Interviewer: A phenylalanine at the end of a helix, just before a glycine-tryptophan-proline loop, marks this site on a bacterial RelE/ParE family toxin from a type II toxin-antitoxin system.

The target sequence is: MYLFWYTAFMSEILQTLDVRFFRTDTGREPVREWLLDLPREHKKAIGTEIKTVQFGWPIGMPVVRKLEKDLWEVRVDLGDTIARVLFTVLGNVMVLLHGFIKKSQKTPAPDLVTARRRKSELQRQLP

The starting design, an 82-residue minibinder, is: DLTLEEALQKLKEAFKEYAEELAEEKSPEELKKLAPALVKIRNEQIIKVQRLVAKSPDDTISSEELQEVIQEMLAKMKAVSQ

This is the structural model for those sequences.
Amino acid sequence: MYLFWYTAFMSEILQTLDVRFFRTDTGREPVREWLLDLPREHKKAIGTEIKTVQFGWPIGMPVVRKLEKDLWEVRVDLGDTIARVLFTVLGNVMVLLHGFIKKSQKTPAPDLVTARRRKSELQRQLP
Amino acid sequence: DLTLEEALQKLKEAFKEYAEELAEEKSPEELKKLAPALVKIRNEQIIKVQRLVAKSPDDTISSEELQEVIQEMLAKMKAVSQ
């Protein structure tokens, strides 16, 4: 009992996520492809913020906004605009679902639809 | 000098070590109450490391800078646990 509680406490405060890219049925990784097309400074800023979430999970605003059940958004300030990476967490794995750069404060409906679809595909693949 | 990942791993190790000491000294009820504050402190320091690395031209943090962030974290953890 005491050892179990100790283990639960340590797991809660020491969690470090394993980061993975969502992979489509054809083997493509859309977020990785999106990142590769970005300027080096943008890739760097996005990568460092994802690292922050990886080590600091669970974490909230201003770094992460929860959009709905099992769907969160990493918000990355790029200066004149904001990069957004939509993700889900399955156990200790942070799966990057969709990335985009837009100035609007609200997550656009098409980007939400894309992330939801990929989350559903991922959940159907679970044992 | 350390990369972001190396620095965050060292910060995590220091946090873990202190959290283990608390778990030996405090009741389960006390630890449950402390956990949110400890996580908040850890995350504040994670963000500080990330910002220091981002300011560096080589995307690194010195051992001295990292040690300062770690010592601040430990002091804050001690303050909330008393």

How is each substitution judged?

Designer: Structures and outcomes alike come from computed models of the interface, not from measurement. Each step is compared with the baseline, the best design so far.

Interviewer: Should I prioritize L31V when choosing binders to make?

Designer: Yes, predicted binding rises, and it enters the baseline. On the binder's second helix, Leu31 rests against target Trp5 and Phe9, while the shorter valine touches only Trp5. That hardly explains a gain, but binder Lys12 also acquires hydrogen bonds to the target backbone at Leu14 and Gln15, so the binder may settle better overall.

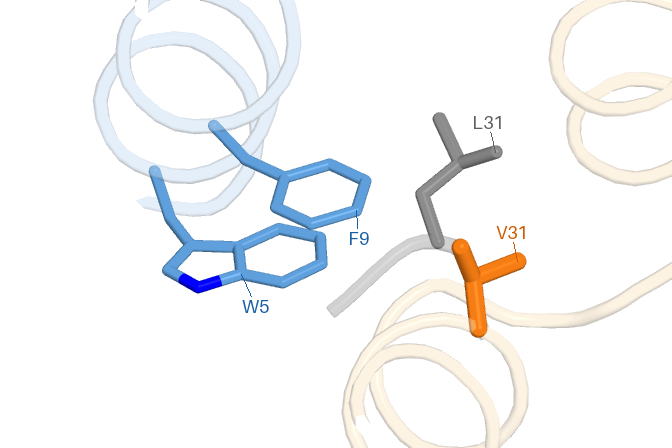
L31V beside target Trp5 and Phe9, with the old side chain gray, the new one orange and target residues blue. Dashes in these pictures mark polar contacts in a single prediction; the text follows the consensus of the predictions, so the two can differ.

Interviewer: What does K12H+F15V+Q50H do to affinity?

Designer: Predicted affinity drops sharply. In the baseline, binder Lys12 hydrogen-bonds to target Leu14, Gln15, Thr16 and Phe55, Phe15 touches target Ile13, and Gln50 bonds to target Glu49. The variant has no reliable placement, so I cannot assign blame.

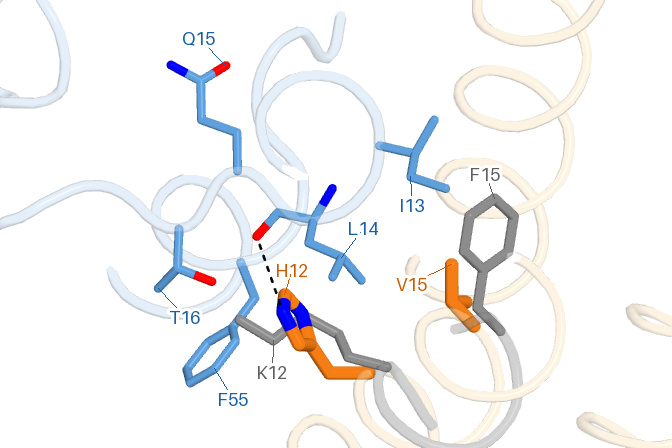
K12H and F15V near target Ile13, Leu14, Thr16 and Phe55.

Interviewer: Is K12H alone an upgrade or a downgrade?

Designer: A predicted downgrade. At this first-helix position, histidine lies against target Leu14, Thr16 and Phe55 but keeps only lysine's hydrogen bond to the Leu14 backbone. In this background, the added packing apparently fails to repay the lost bonds.

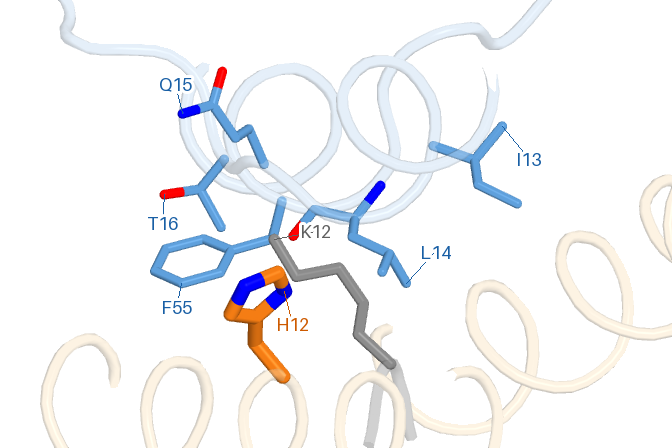
K12H among target Leu14, Gln15, Thr16 and Phe55.

Interviewer: Does K16Y+I46S deserve priority?

Designer: No, expected binding falls steeply, and the binder cannot be placed with confidence. Binder Lys16 had lain along target Met10 and Leu14, and Ile46 against target Gly56. A bulky ring at the first or a small polar group at the second could spoil that fit.

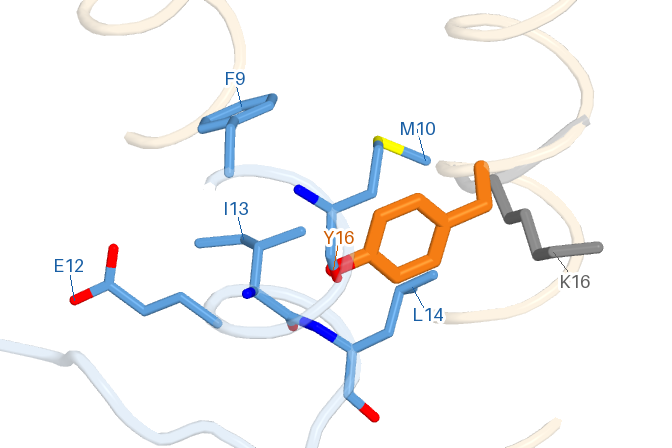
K16Y, laid onto the earlier design's pose, near target Met10, Glu12 and Leu14.

Interviewer: How does K12R affect affinity?

Designer: Modelled affinity decreases greatly. Arginine still bonds to target Leu14 and Thr16 but loses lysine's hold on target Gln15 and Phe55. Since the charge is preserved, shape seems to matter here.

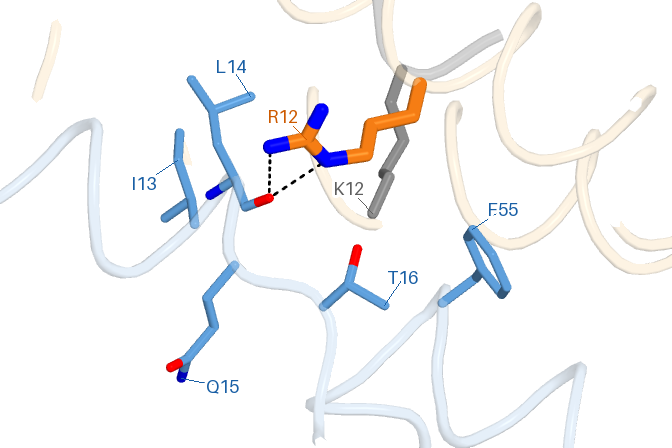
K12R beside target Leu14, Gln15, Thr16 and Phe55.

Interviewer: Upgrade or downgrade for K12I+Q50M?

Designer: A large predicted downgrade, with no dependable bound arrangement. Neither hydrophobic side chain can reproduce the hydrogen bonds of binder Lys12 to target Thr16 or binder Gln50 to target Glu49, though their separate costs are unknown.

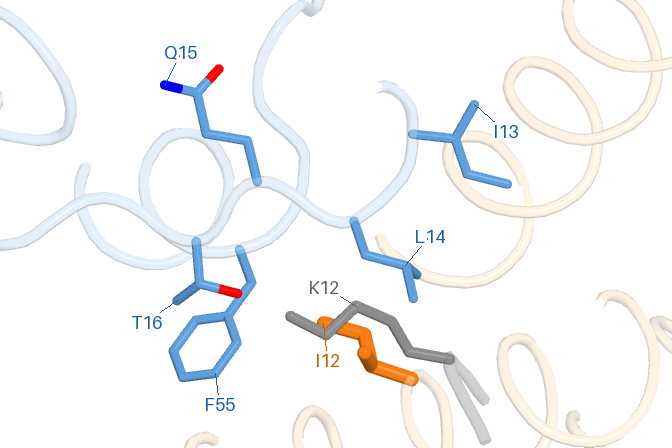
K12I near target Leu14, Gln15, Thr16 and Phe55.

Interviewer: Should I put R42M high on my list?

Designer: No, computed binding falls. Binder Arg42 reaches from the second helix to the target backbone at Ile13, Gly56 and Pro58. Methionine still touches Ile13 but cannot donate those hydrogen bonds, which probably tie the binder to two separate stretches of the target.

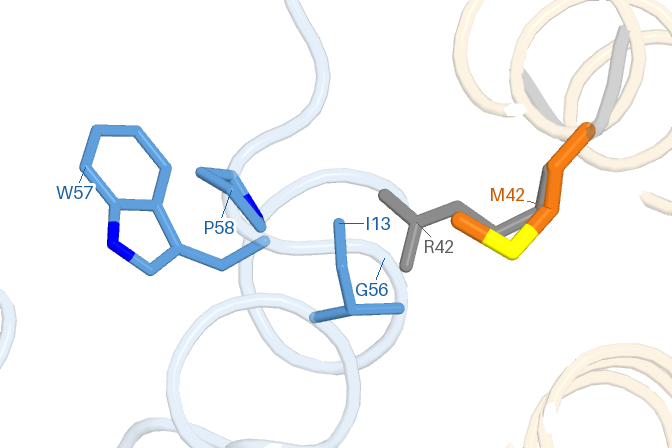
R42M with target Ile13, Gly56, Trp57 and Pro58.

Interviewer: Evaluate the effect of K16E on affinity.

Designer: Predicted affinity plunges, and the binder's placement becomes uncertain. Lysine's long stem covers target Met10 and Leu14. Glutamate is shorter and negative, and may sit poorly on that greasy patch, though the contacts cannot establish why.

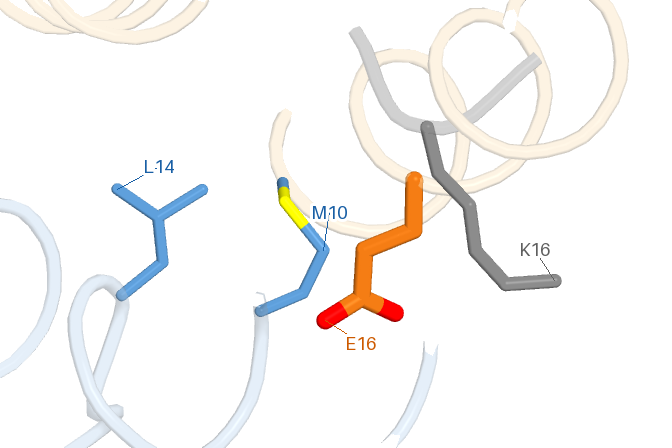
K16E beside target Met10 and Leu14.

Interviewer: Is K16R an upgrade or a downgrade?

Designer: Neither; it is a predicted sideways move, so the baseline keeps lysine. Arginine covers the same target Met10 and Leu14, as might be expected of another long, positive side chain.

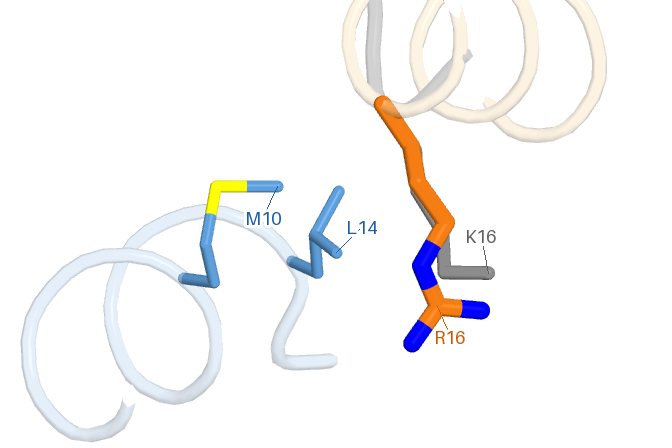
K16R beside target Met10 and Leu14.

Interviewer: Would you prioritize K12H+K16R+Q50A?

Designer: Yes, predicted binding rises, and all three join the baseline. Binder His12 nestles against target Leu14, Thr16 and Phe55, and Arg16 keeps contact with target Leu14. Binder Ala50 gives up glutamine's bond to target Glu49 and only grazes target Thr48 and Thr52. Because K12H alone is unfavorable and K16R neutral, shrinking position 50 may let the others seat better, but Q50A is not isolated.

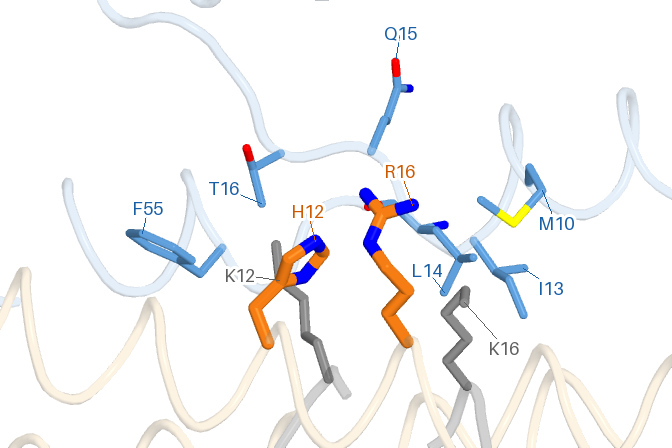
K12H and K16R near target Met10, Leu14, Thr16 and Phe55.

Interviewer: What happens to affinity with A19G?

Designer: Expected affinity decreases sharply. Binder Ala19 only brushes target Leu14, yet with glycine the binder shifts, and its Glu5 loses a salt bridge to target Lys51. Glycine's flexibility may unsettle the first helix.

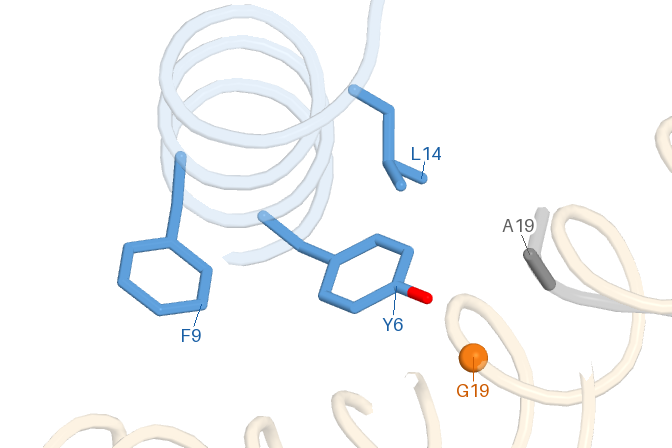
A19G near target Tyr6, Phe9 and Leu14.

Interviewer: Does H12S count as an upgrade or a downgrade?

Designer: A modelled downgrade. Histidine's packing and its bond to the target Leu14 backbone disappear, leaving faint contact with target Thr16. Serine looks too short to span the gap.

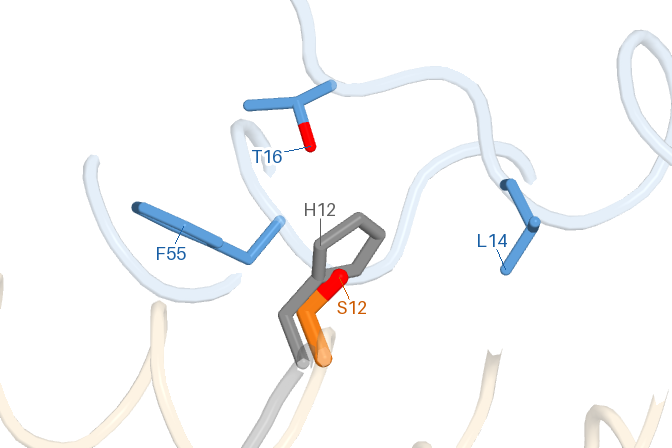
H12S with target Leu14, Thr16 and Phe55.

Interviewer: Should E5Q+L8F+H12Q get priority?

Designer: No, predicted binding falls. Binder Gln5 trades the salt bridge with target Lys51 for a hydrogen bond, while Phe8 adds contact with target Thr52. Binder Gln12 bonds to target Leu14 and Thr16 but lacks histidine's packing against target Phe55. The losses may outweigh the gains, but this step cannot separate them.

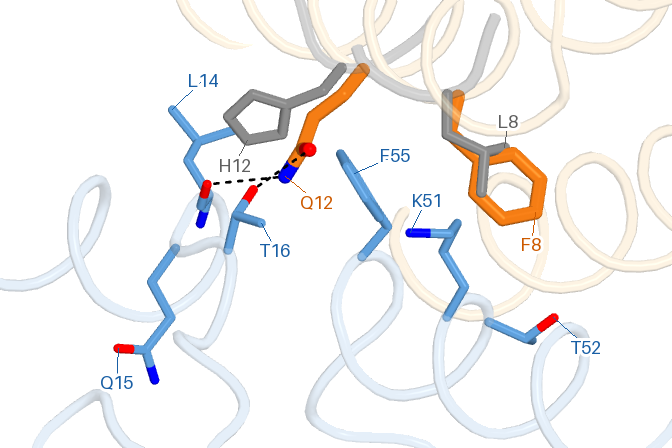
H12Q and L8F near target Leu14, Thr16, Lys51, Thr52 and Phe55.

Interviewer: How does affinity respond to F15L+A54Q?

Designer: Computed affinity increases, and the baseline takes both. Binder Phe15 touches target Leu14, whereas the more compact leucine meets both Ile13 and Leu14. On the second helix, binder Ala54 has no steady contact, but Gln54 lies against target Thr48 and makes a backbone hydrogen bond with target Lys44. Either substitution could be responsible.

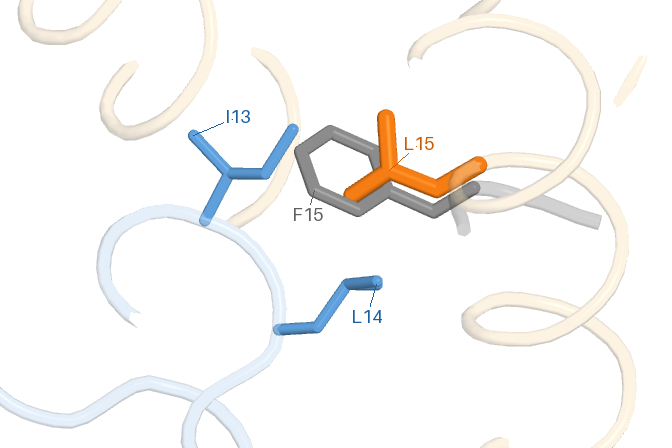
F15L beside target Ile13 and Leu14.

Interviewer: Is E5D+R16W+S56D an upgrade or a downgrade?

Designer: A predicted downgrade. Binder Asp5 keeps the salt bridge to target Lys51, Trp16 still touches target Leu14, and Asp56, in a loop, loses only a faint contact with target Lys44. Those changes explain little, although binder His12 also loses a bond to the target Phe55 backbone.

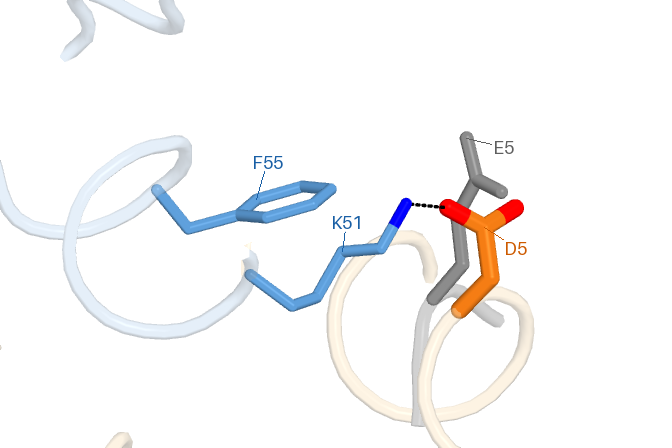
E5D beside target Lys51 and Phe55.

Interviewer: Is R42P one to prioritize?

Designer: No, expected binding falls a long way. Proline touches target Ile13 but forfeits arginine's bonds to the target backbone at Ile13 and Gly56. It probably also distorts the binder's second helix.

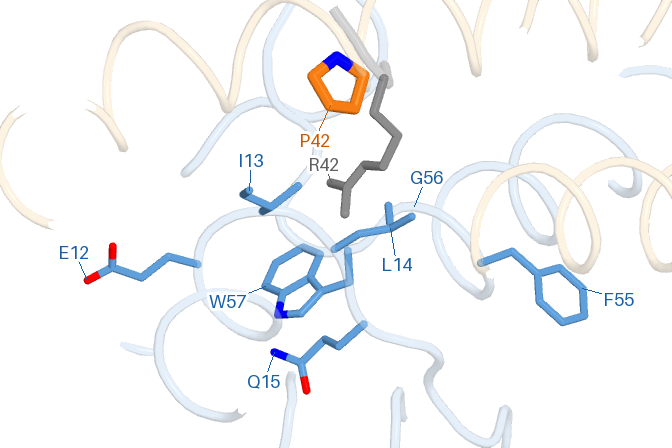
R42P near target Ile13, Gly56 and Trp57.

Interviewer: Evaluate the effect of L8F alone on affinity.

Designer: Predicted affinity increases, and it joins the baseline. On the first helix, binder Leu8 touches only target Phe55, while phenylalanine spans target Lys51, Thr52 and Phe55. The broader ring seems to fill this surface better. Its earlier appearance in a losing trio may reflect its companions or the different baseline.

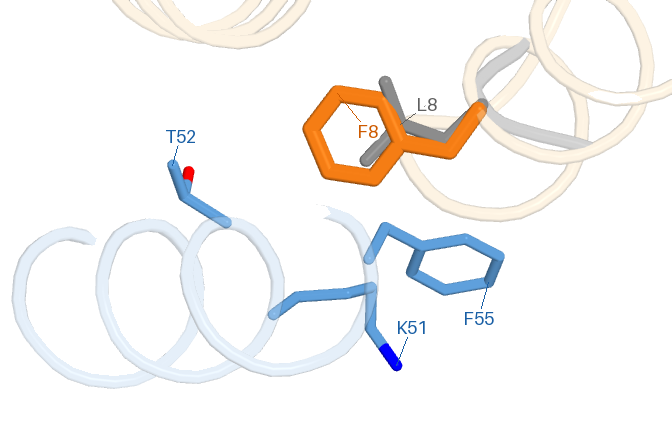
L8F with target Lys51, Thr52 and Phe55.

Interviewer: Upgrade or downgrade for E5I?

Designer: Neither, by prediction, so binder Glu5 stays. Isoleucine loses the salt bridge but still rests on target Lys51 and Phe55, suggesting that nonpolar contact can stand in for the charge pair.

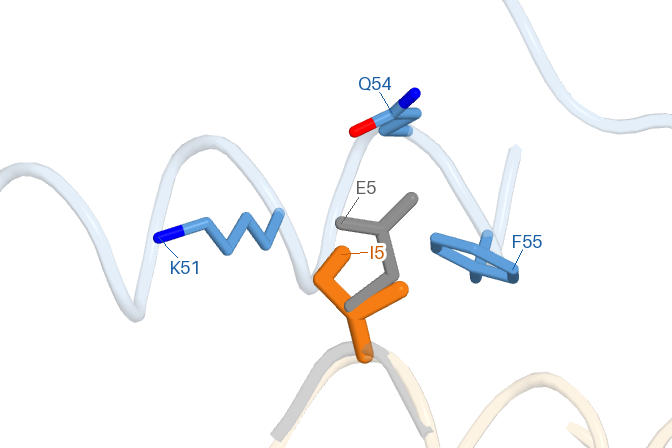
E5I near target Lys51, Gln54 and Phe55.

Interviewer: Should I prioritize E20M?

Designer: No, modelled binding falls. Binder Glu20 only skims target Tyr6 and Met10. Methionine settles onto Tyr6, but binder Val39 loses touch with target Ile13, so the local gain may cost some fit elsewhere.

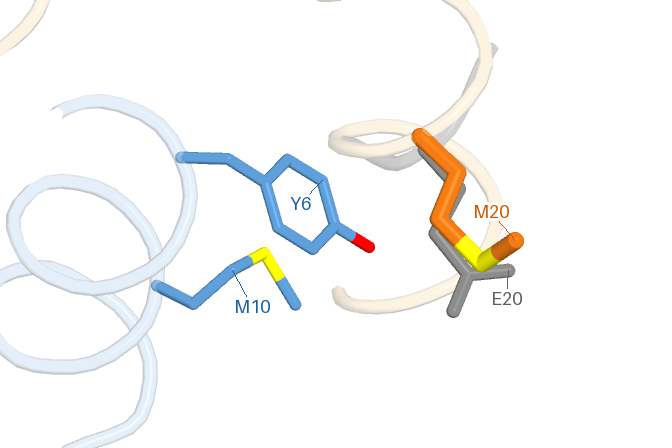
E20M beside target Tyr6 and Met10.

Interviewer: Which design comes out best overall?

Designer: The one carrying L8F+K12H+F15L+K16R+L31V+Q50A+A54Q. It is predicted to bind far better than the start, with a confidently modelled interface.

Its sequence is: DLTLEEAFQKLHEALREYAEELAEEKSPEEVKKLAPALVKIRNEQIIKVARLVQKSPDDTISSEELQEVIQEMLAKMKAVSQ

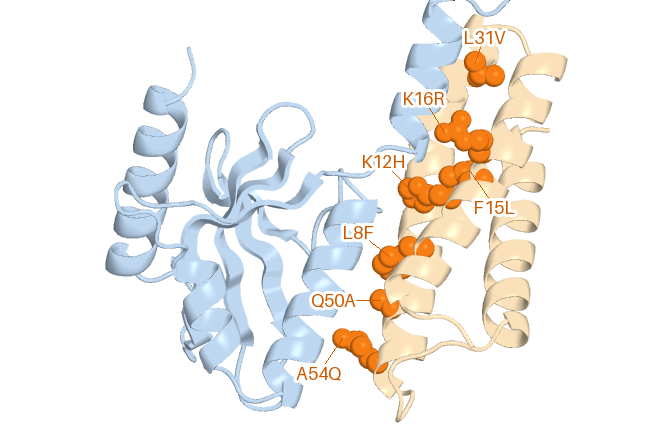
The whole final complex, with the target pale blue, the binder pale orange and side chains that differ from the start as orange spheres.

Interviewer: What does this target want from a binder?

Designer: The predictions favor two helices that cover its hydrophobic side chains and hydrogen-bond to its backbone. On the binder's first helix, that means phenylalanine at 8 against target Phe55, and a long, positive side chain at 16 over target Leu14. Position 12 should reach both of those target residues, as lysine does, or histidine, which is favored alongside Arg16 and Ala50. Binder Leu15 and Gln54 are favored as a pair, while position 5 accepts glutamate or isoleucine.

On the second helix, the predictions favor valine at 31 beside target Trp5 and Phe9, and arginine at 42 bridging the target backbone from Ile13 to the loop around Gly56. Binder Asn43 and Ile47 also engage that loop region.

They argue against serine or arginine at binder position 12, glutamate at 16, methionine at 20 or 42, and the helix breakers glycine at 19 and proline at 42.